# Designing an antibody Fv against an archaeal DUF4258 protein

The target was a DUF4258 domain-containing protein from a Candidatus Woesearchaeota archaeon.

Target sequence: MNEIHFEVTSKLDKRVYVTKSRWELIIKTKHLEMEGKEKEVKGTLTNPDEIRQSVSDDSVYLYYKNYGRLLVSVVVKHKNGDGFIITAYYTDRIKEGKQFYKAK

Starting Fv, numbered sequentially along each chain: VH: EVQLQQSGTVLARPGTSVKMSCKASGYTKKTSEWHWVKQRPGQGLEWIGSIPDLRQDTNYKQKFKGKAKLTAVTSASTAYMEVNSLTNEDSAVYYCTRDDETDAYGYWGQGTLVTVSA VL: DIQMTQTTSSLSASLGDRVTIGCRASQDIDFFTNWYQQKPDGAVRLLIYYLFFSLSGVPSRFSGSGSGTHFSLTISNLEQEDIGTYFCHQENYNPQTFGSGTKLEIK

Predicted complex (target, then binder):
């Protein structure tokens, strides 16, 4: 149940991971479009175009990367250095929040 | 910010159907889902099912398959639930909710009371 | 289906008390447990998401804890406005399930 599906070091130099059970929820139930998109999620975490801090919880960060017509958003909770992926999805806009990082 | 407004109280006869609505305002476009929750008088909350914005693939708790029908009009930020073949067991408050940015149920409607009586 | 069990159906406490409401899952649900408050008028709001994270605007006297199969919501320094029914919820597996609720009353 707590087995890691994948992990990367994010742009914020933090270990970010997702469990197999959480990834299955994302791709089979919440955001079916993310099935098979591990590479894009990893790329969004390592080379984002923008990172925003959530206005609802200041330990939650939204990593965004443009992939043509849509962006990938990867929502991460950072706790004590590590981060875990809460969810990931395609979106057409960046959510309002404090800009924490923006690529040139 | 995001507010969910549900349709008004329904008084219905057994054997009929009811269709209720839930409209979101203040919504920032993203992939999200609508969820519906039933609460009978004096009882707890029971998940009925979900419908995503970008696809019409519904997910139902088994007991509600064929009993409830979820639909959504994404361009109008409105979700609907139809409950058919009404019985006294269907008398309840029905809530709609939406996932927030973390996929938690951060937004709740005020509930729609459905009363089924002969 | 995963059962979420709240063995305490009602609880009476005094203003200023520290109250803990428990919830047990029938199997490991990781940390994907949420807590909701339902006010007497029926209004429902999310308090704690994913075990211990509070939404902005939720008073700091609300906190969550637990792991795996055992979870709790703690309300410190109880206030009159805290009356209502509290539900735990798992969203790690479909069908999603709620606890039966714990009604909190002020003596």
């Amino acid at each position: 149940m707590n087995e890691i599906h994948f992990e990367v070091t994010s742009k914020l130099d933090k270990r970010v991971y997702v469990t197999k059970s959480r990834w299955e929820l994302i791709i089979k139930t919440k955001h079916l479009e993310m099935e098979g998109k591990e590479k894009e999620v990893k790329g969004t975490l390592t080379n984002p175009d923008e990172i925003r801090q959530s206005v609802s919880d200041d330990s939650v960060y939204l990593y965004y990367k443009n992939y043509g017509r849509l962006l990938v958003s990867v929502v991460v909770k950072h706790k004590n250095g590590d981060g875990f992926i809460i969810t990931a999805y395609y979106t057409d806009r960046i959510k309002e929040g404090k800009q924490f990082y923006k690529a040139k | 910010e995001v507010q969910l407004q549900q349709s008004g109280t329904v008084l219905a006869r057994p054997g009929t159907s009811v269709k209720m609505s839930c409209k979101a305002s203040g919504y920032t476009k993203k992939t999200s889902e609508w969820h519906w929750v039933k609460q009978r008088p004096g009882q707890g909350l029971e998940w009925i099912g979900s419908i995503p914005d970008l696809r019409q693939d519904t997910n139902y708790k088994q007991k509600f398959k064929g009993k409830a029908k979820l639909t959504a009009v994404t361009s109008a930020s409105t979700a609907y639930m139809e409950v058919n073949s009404l019985t006294n067991e269907d008398s309840a408050v029905y809530y709609c909710t939406r996932d927030d940015e973390t996929d938690a149920y951060g937004y709740w409607g005020q509930g729609t009371l459905v009363t089924v009586s002969a | 289906d995963i059962q979420m069990t709240q063995t305490t159906s009602s609880l009476s406490a005094s203003l200023g008390d520290r109250v803990t409401i428990g919830c047990r899952a029938s199997q490991d649900i990781d940390f994907f447990t949420n807590w909701y408050q339902q006010k007497p008028d029926g209004a429902v709001r999310l308090l704690i998401y994913y075990l211990f994270f509070s939404l902005s605007g939720v008073p700091s006297r609300f906190s969550g804890s637990g792991s795996g199969t055992h979870f709790s919501l703690t309300i410190s320094n109880l206030e009159q406005e805290d009356i209502g029914t509290y539900f735990c919820h798992q969203e790690n597996y479909n069908p999603q399930t709620f606890g039966s609720g714990t009604k909190l009353e002020i003596k």

All structures and binding outcomes here were predicted by computer, and none was measured.

## 1. Heavy-chain Glu33

The first variant had threonine in place of heavy-chain Glu33, in CDR-H1. The starting design could not be placed reliably on the target, so the glutamate had no assignable contacts.

Computed binding went up sharply, and this variant became the template for further mutations. Thr33 formed a hydrogen bond with the backbone of target Lys30. A short, neutral hydroxyl side chain probably fitted closer to that backbone than a long acid could.

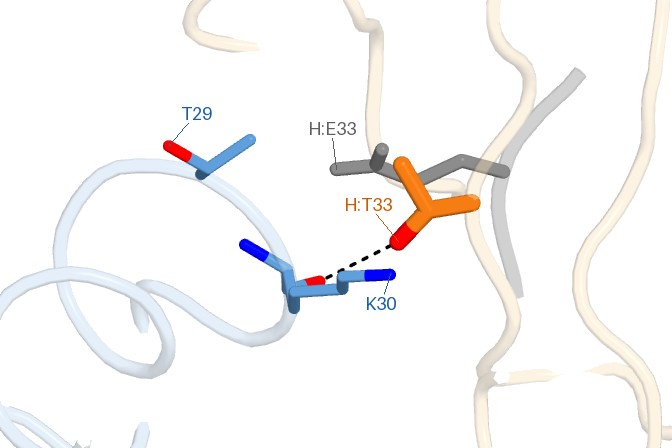
Heavy-chain Glu33 to threonine beside target Thr29 and Lys30, with the old side chain gray, the new one orange and target residues blue. In every panel, a dashed line is a polar contact in that particular model; a bond that most other predictions lack is treated as absent in the text.

## 2. Light-chain Ser56

Leucine was put in place of light-chain Ser56, in CDR-L2. The serine had hydrogen-bonded to the backbone of target Val55 and Ser56, and its own main chain had paired with that of target Ser56.

The mutation was predicted to be harmless but brought no gain, so the template stayed. Leucine kept the main-chain pairing and rested against target Ser56, which may have offset the missing hydroxyl.

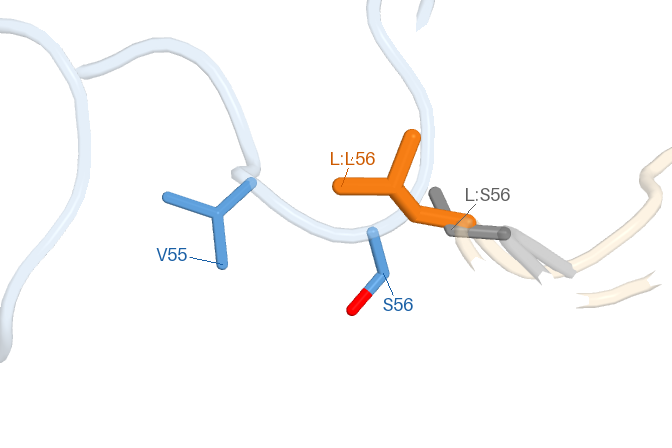
Light-chain Ser56 to leucine, with target Val55 and Ser56.

## 3. Heavy-chain Asp103

This variant carried glutamine in place of heavy-chain Asp103, in CDR-H3. The aspartate had lain against target Lys30 and Thr87, hydrogen-bonding to His31 and Thr87 and, through its backbone, to Lys30.

The modelled interaction got much weaker. Glutamine only grazed Lys30, and contacts shifted along CDR-H1. Longer and uncharged, it presumably could not reproduce the aspartate's close polar fit.

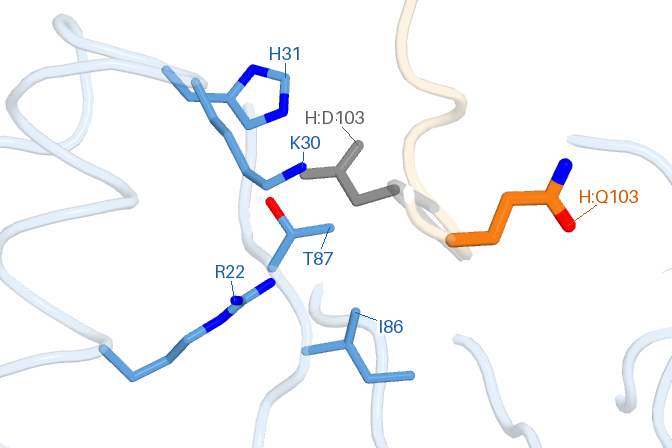
Heavy-chain Asp103 to glutamine, among target Arg22, Lys30, His31, Ile86 and Thr87.

## 4. Light-chain Glu91

Isoleucine was tried in place of light-chain Glu91, in CDR-L3. The glutamate had formed a salt bridge with target Lys30, while its backbone hydrogen-bonded to target Arg22.

This mutation was expected to hurt. Isoleucine made only glancing contact with target Arg22 and Leu25. A hydrocarbon cannot balance a lysine's charge, so the missing salt bridge was a likely cause.

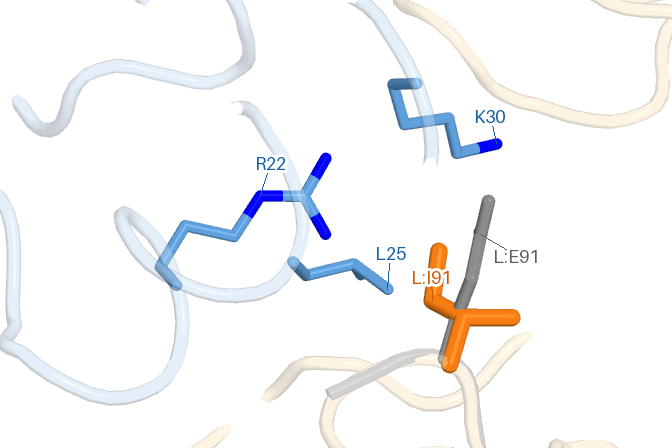
Light-chain Glu91 to isoleucine, with target Arg22, Leu25 and Lys30.

## 5. Heavy-chain Asp103

Here arginine stood in place of heavy-chain Asp103, the template's partner for target Lys30, His31 and Thr87.

The prediction was of a severely damaging mutation. In the altered pose, arginine hydrogen-bonded to target Ser56 instead, and heavy-chain Thr33 lost its bond to target Lys30. A bulky positive group was probably unwelcome beside that lysine.

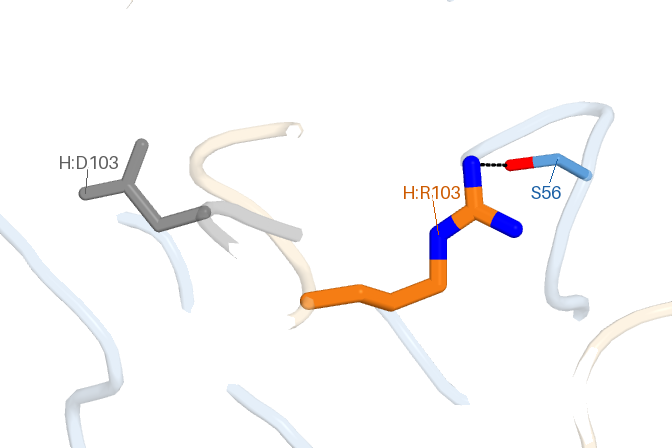
Heavy-chain Asp103 to arginine near target Ser56, with the old binder superimposed on the new pose.

## 6. Light-chain Glu91

Glycine in place of light-chain Glu91 removed the side chain that had paired with target Lys30, at a position whose backbone had bonded to target Arg22.

Computed binding went down. Glycine merely brushed target Leu25 and Lys30, and neither bond survived. Since glycine adds no bulk, the result pointed to loss of the acid more than to crowding, although added flexibility may have contributed.

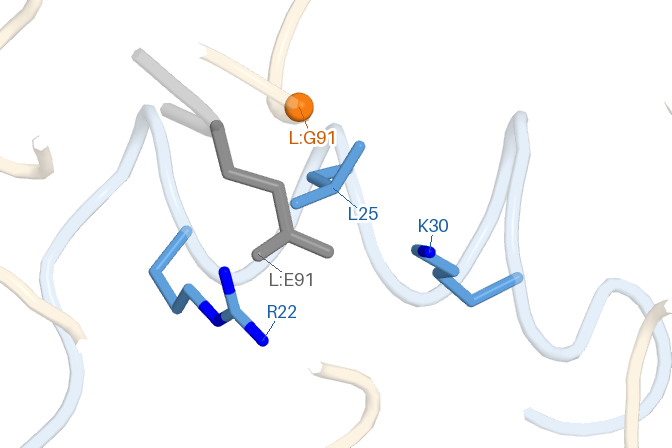
Light-chain Glu91 to glycine, with target Arg22, Leu25 and Lys30.

## 7. Light-chain Phe31

The next variant had tryptophan in place of light-chain Phe31, a CDR-L1 residue that had lain against target Lys79 and Phe84.

The larger ring was predicted to be tolerated, without displacing the template. It kept the Phe84 contact but lost Lys79, while light-chain Asp30 gained hydrogen bonds to target Asn2 and Ser21. Either aromatic side chain apparently served to cover Phe84.

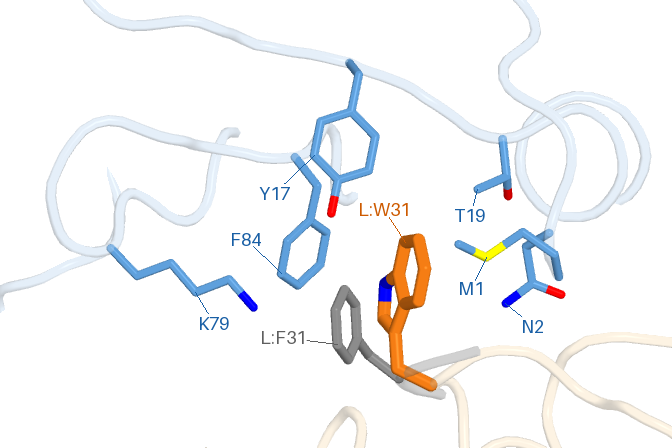
Light-chain Phe31 to tryptophan, with target Met1, Asn2, Tyr17, Thr19, Lys79 and Phe84.

## 8. Heavy-chain Ser32

Glutamine was introduced in place of heavy-chain Ser32, in CDR-H1. The serine had made no persistent contact with the target.

The modelled interaction hardly changed, and the template was retained. Glutamine found no lasting partner either, although nearby contacts shifted. This side chain seemed to contribute little, despite sitting next to heavy-chain Thr33.

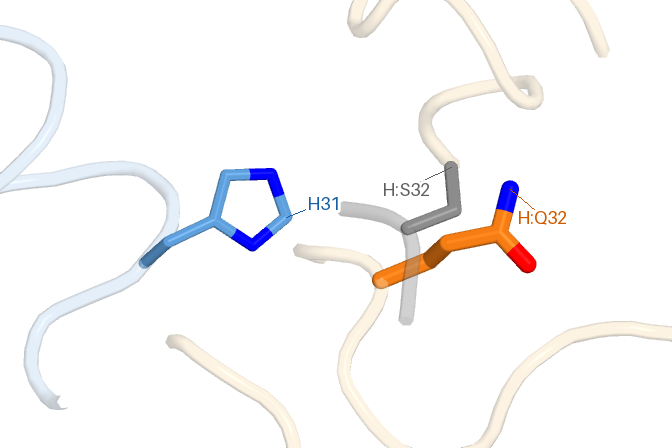
Heavy-chain Ser32 to glutamine, near target His31.

## 9. Heavy-chain Asp103

Serine in place of heavy-chain Asp103 put a small hydroxyl side chain where the acid had engaged target Lys30, His31 and Thr87.

The mutation was predicted to be harmful. Serine held no stable contact with the target. Being small and polar was evidently insufficient, perhaps because serine lacked both the reach and the charge of aspartate.

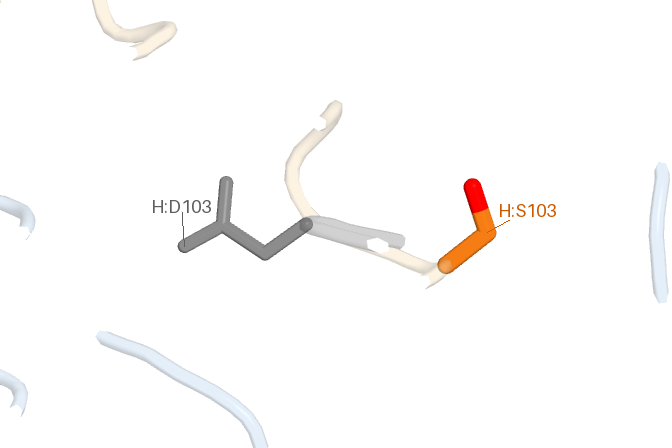
Heavy-chain Asp103 to serine, with the old binder superimposed on the new pose and no target residue near enough to show.

## 10. Heavy-chain Thr33

This variant had aspartate in place of heavy-chain Thr33, which had hydrogen-bonded to the backbone of target Lys30.

The modelled interaction got weaker. Aspartate only skimmed Lys30, and heavy-chain Leu54 and Asp57 lost their contacts with target Glu33 and Leu32, respectively. Both acids had now fared worse than threonine, suggesting that the site preferred a neutral hydrogen-bond donor and that shortness alone was not enough.

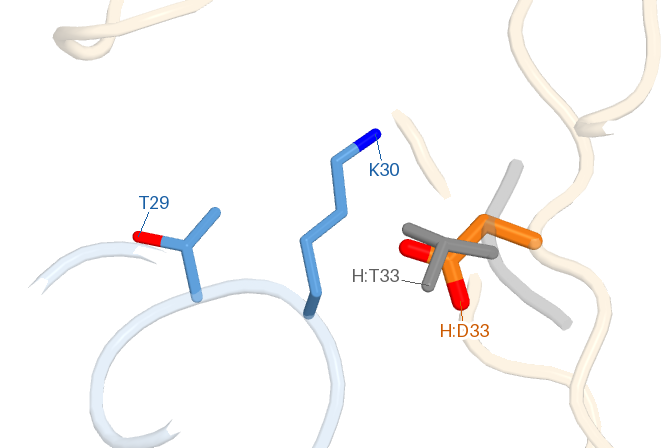
Heavy-chain Thr33 to aspartate, with target Thr29 and Lys30.

## 11. Heavy-chain Asp103

Asparagine in place of heavy-chain Asp103 kept the shape of the residue that had bonded to target Lys30, His31 and Thr87, but removed its charge.

Computed binding fell. Asparagine nevertheless preserved those hydrogen bonds and also nestled against His31, so the local contacts did not explain the decline. The negative charge itself may have mattered, given the nearby target lysine.

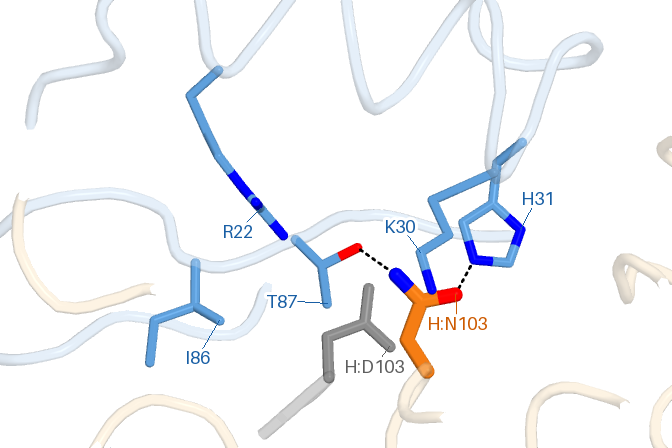
Heavy-chain Asp103 to asparagine, among target Arg22, Lys30, His31, Ile86 and Thr87.

## 12. Light-chain Asp28

Serine was tested in place of light-chain Asp28, a CDR-L1 residue in slight contact with target Met1 and Asn2.

This was expected neither to help nor to hurt, and it was not kept. Serine had no consistent target contact, while light-chain Asp30 gained a hydrogen bond to Asn2. The aspartate's loose association with the target's N-terminus had probably been worth little.

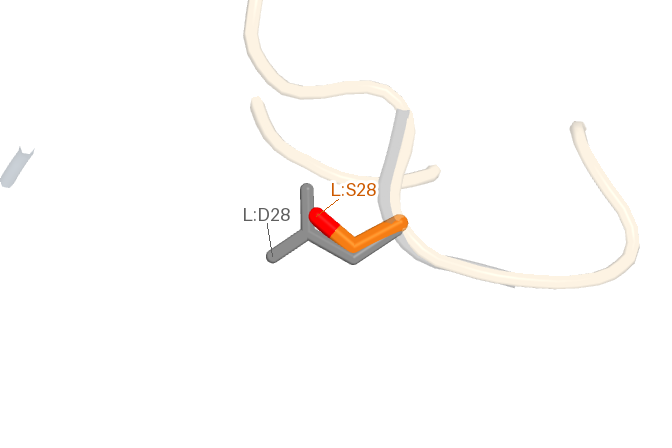
Light-chain Asp28 to serine, with the old binder overlaid on the new pose and no target residue within drawing range.

## 13. Heavy-chain Tyr27

Histidine was put in place of heavy-chain Tyr27, in CDR-H1. The tyrosine had leaned on target Lys95 and Glu96 and hydrogen-bonded to the latter.

Computed binding stayed about level, leaving the template unchanged. Histidine gave up those contacts and only brushed target Arg93. Such long, charged target side chains are often mobile and solvated, which could make contacts with them cheap to lose.

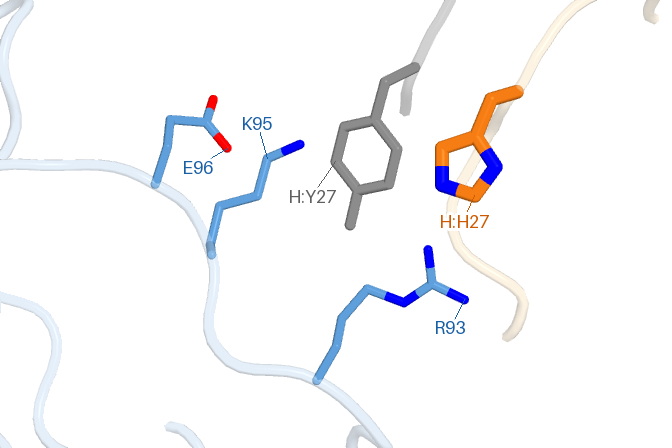
Heavy-chain Tyr27 to histidine, with target Arg93, Lys95 and Glu96.

## 14. Heavy-chain Asp103

With isoleucine in place of heavy-chain Asp103, a branched hydrocarbon replaced the hydrogen-bonding partner of target Lys30, His31 and Thr87.

The mutation was predicted to be highly damaging, and the complex no longer had a dependable pose. No new contacts could be assigned. Isoleucine's side chain cannot form hydrogen bonds, so it probably left this polar site unsatisfied.

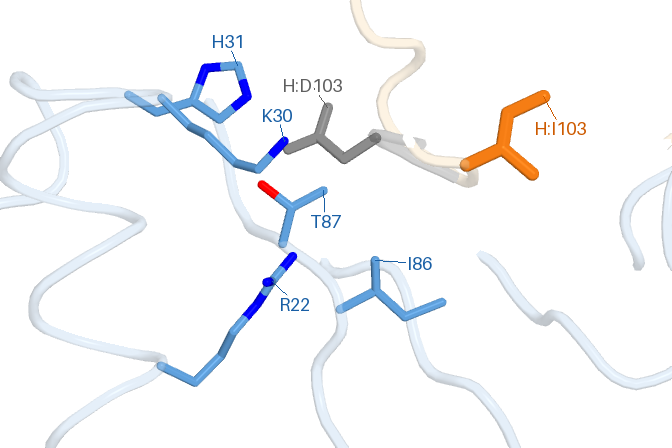
Heavy-chain Asp103 to isoleucine, with target Arg22, Lys30, His31, Ile86 and Thr87.

## 15. Light-chain Asn92

This variant carried leucine in place of light-chain Asn92, a CDR-L3 residue that had hydrogen-bonded to target Ser21.

The exchange was predicted to be harmless, though no advance on the template. Leucine sat against Ser21 without bonding to it, and light-chain Glu91 lost its backbone bond to target Arg22. The new packing may have roughly repaid these losses.

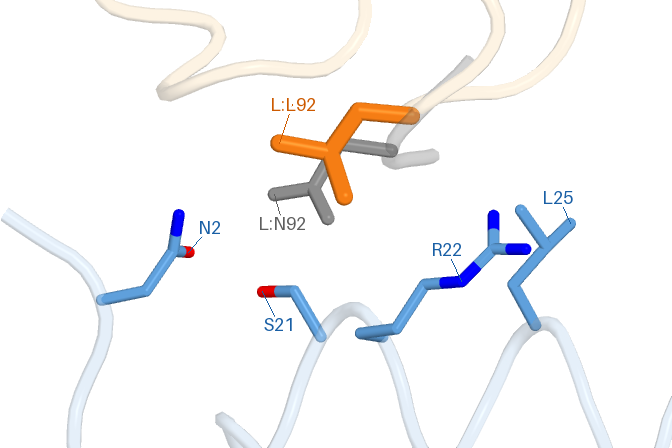
Light-chain Asn92 to leucine, with target Asn2, Ser21, Arg22 and Leu25.

## 16. Light-chain Glu91

Arginine in place of light-chain Glu91 reversed the charge of the residue that had formed a salt bridge with target Lys30 and a backbone bond with target Arg22.

Computed binding dropped steeply, and the Fv could not be positioned with confidence. Repulsion from those basic residues would explain why arginine fared worse than the neutral isoleucine and glycine.

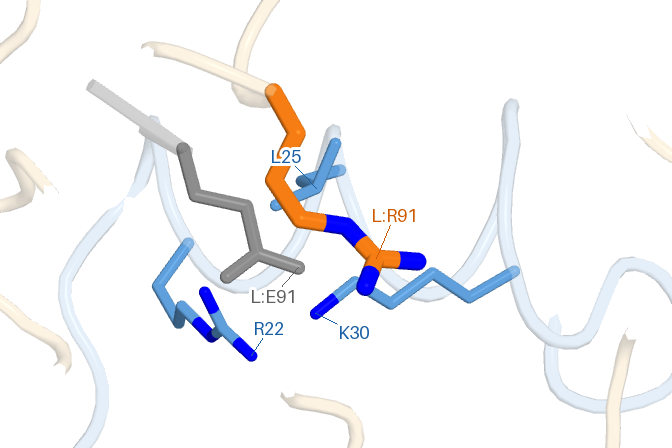
Light-chain Glu91 to arginine, with target Arg22, Leu25 and Lys30.

## 17. Light-chain Asn94

Leucine was tried in place of light-chain Asn94, in CDR-L3. The asparagine had hydrogen-bonded to target Thr29.

The modelled interaction got stronger, and this variant became the template. Leucine settled against target Glu24, Leu25, Lys28 and Thr29, along a helix. Covering Leu25 and the nonpolar parts of its neighbors probably outweighed the lost bond. Elsewhere, heavy-chain Thr33 engaged target Thr29 and heavy-chain Arg55 gained a salt bridge with target Glu35, while heavy-chain residues 27, 29 and 31 shed contacts.

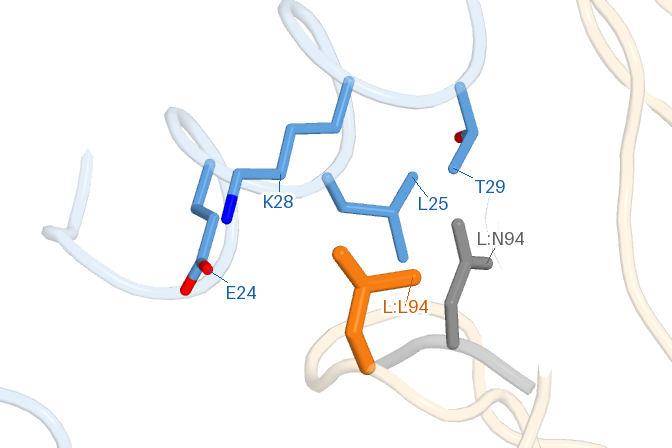
Light-chain Asn94 to leucine, with target Glu24, Leu25, Lys28 and Thr29.

## 18. Light-chain Asn92

Glutamate was put in place of light-chain Asn92. In the new template, the asparagine had hydrogen-bonded to target Ser21 through both side chain and backbone, and had paired its main chain with that of target Arg22.

The mutation was predicted to be advantageous and was carried forward. Glutamate kept the main-chain pairing, lay against Ser21 and Arg22, and hydrogen-bonded to target Asn2, Thr19 and Ser21. Light-chain Asp28 and Asp30 also gained contacts with target Asn2 and Tyr17, respectively. The longer, polar side chain probably reached partners that neither asparagine nor leucine could bond to.

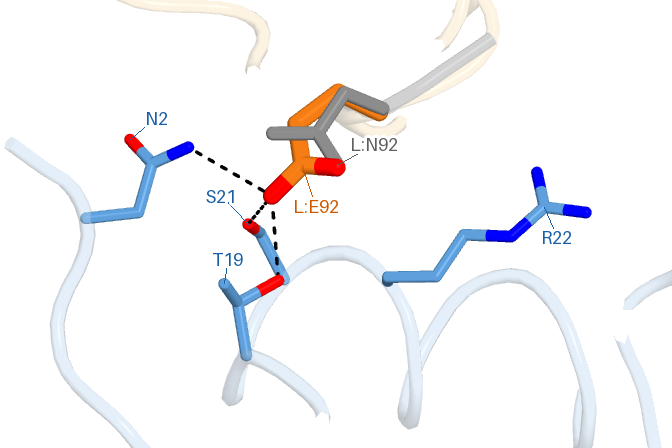
Light-chain Asn92 to glutamate, with target Asn2, Thr19, Ser21 and Arg22.

## The resulting design

The best design combined heavy-chain Thr33 with light-chain Leu94 and Glu92. Its interface was modelled with confidence, and its predicted binding was far stronger than that of the starting Fv.

Final sequence: VH: EVQLQQSGTVLARPGTSVKMSCKASGYTKKTSTWHWVKQRPGQGLEWIGSIPDLRQDTNYKQKFKGKAKLTAVTSASTAYMEVNSLTNEDSAVYYCTRDDETDAYGYWGQGTLVTVSA VL: DIQMTQTTSSLSASLGDRVTIGCRASQDIDFFTNWYQQKPDGAVRLLIYYLFFSLSGVPSRFSGSGSGTHFSLTISNLEQEDIGTYFCHQEEYLPQTFGSGTKLEIK

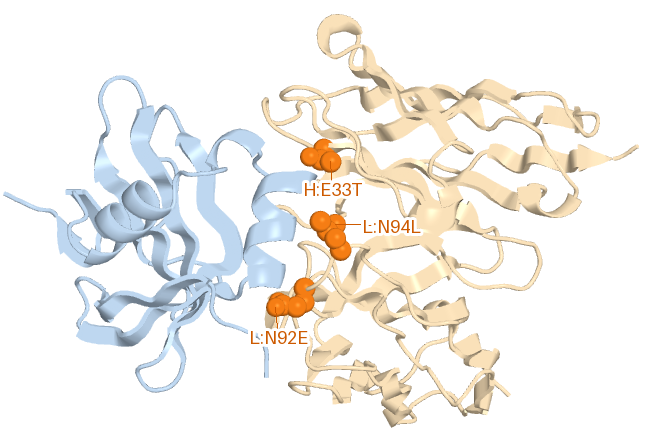
The whole final complex, with the target pale blue, the binder pale orange and the side chains that differ from the start as orange spheres.

## What the predictions favored

The predictions favored acids around target Lys30. Light-chain Glu91 and the untested heavy-chain Asp99 formed salt bridges with it, while heavy-chain Asp103 linked it to target His31 and Thr87. Every replacement at positions 91 and 103 lowered computed binding, even the closely matched asparagine at 103.

Near the backbone of target Thr29 and Lys30, the preference was for a small, neutral hydroxyl side chain, threonine, at heavy-chain position 33. The helical face around target Leu25 suited a hydrophobic leucine at light-chain position 94, and the polar patch of target Asn2, Thr19 and Ser21 suited a far-reaching hydrogen-bond acceptor, glutamate, at light-chain position 92.

Light-chain Phe31, Phe32, Tyr50, Phe52 and Phe53 together covered the target strands around Phe84 and Ile86, although only position 31 was varied, and it accepted another aromatic ring. The mutations at heavy-chain positions 27 and 32 and light-chain positions 28 and 56 made little predicted difference.

The predictions argued against an acid at heavy-chain position 33 and against removing the charge at light-chain position 91 or heavy-chain position 103. They argued most strongly against arginine at either of those two sites, and against glutamine or isoleucine in place of heavy-chain Asp103.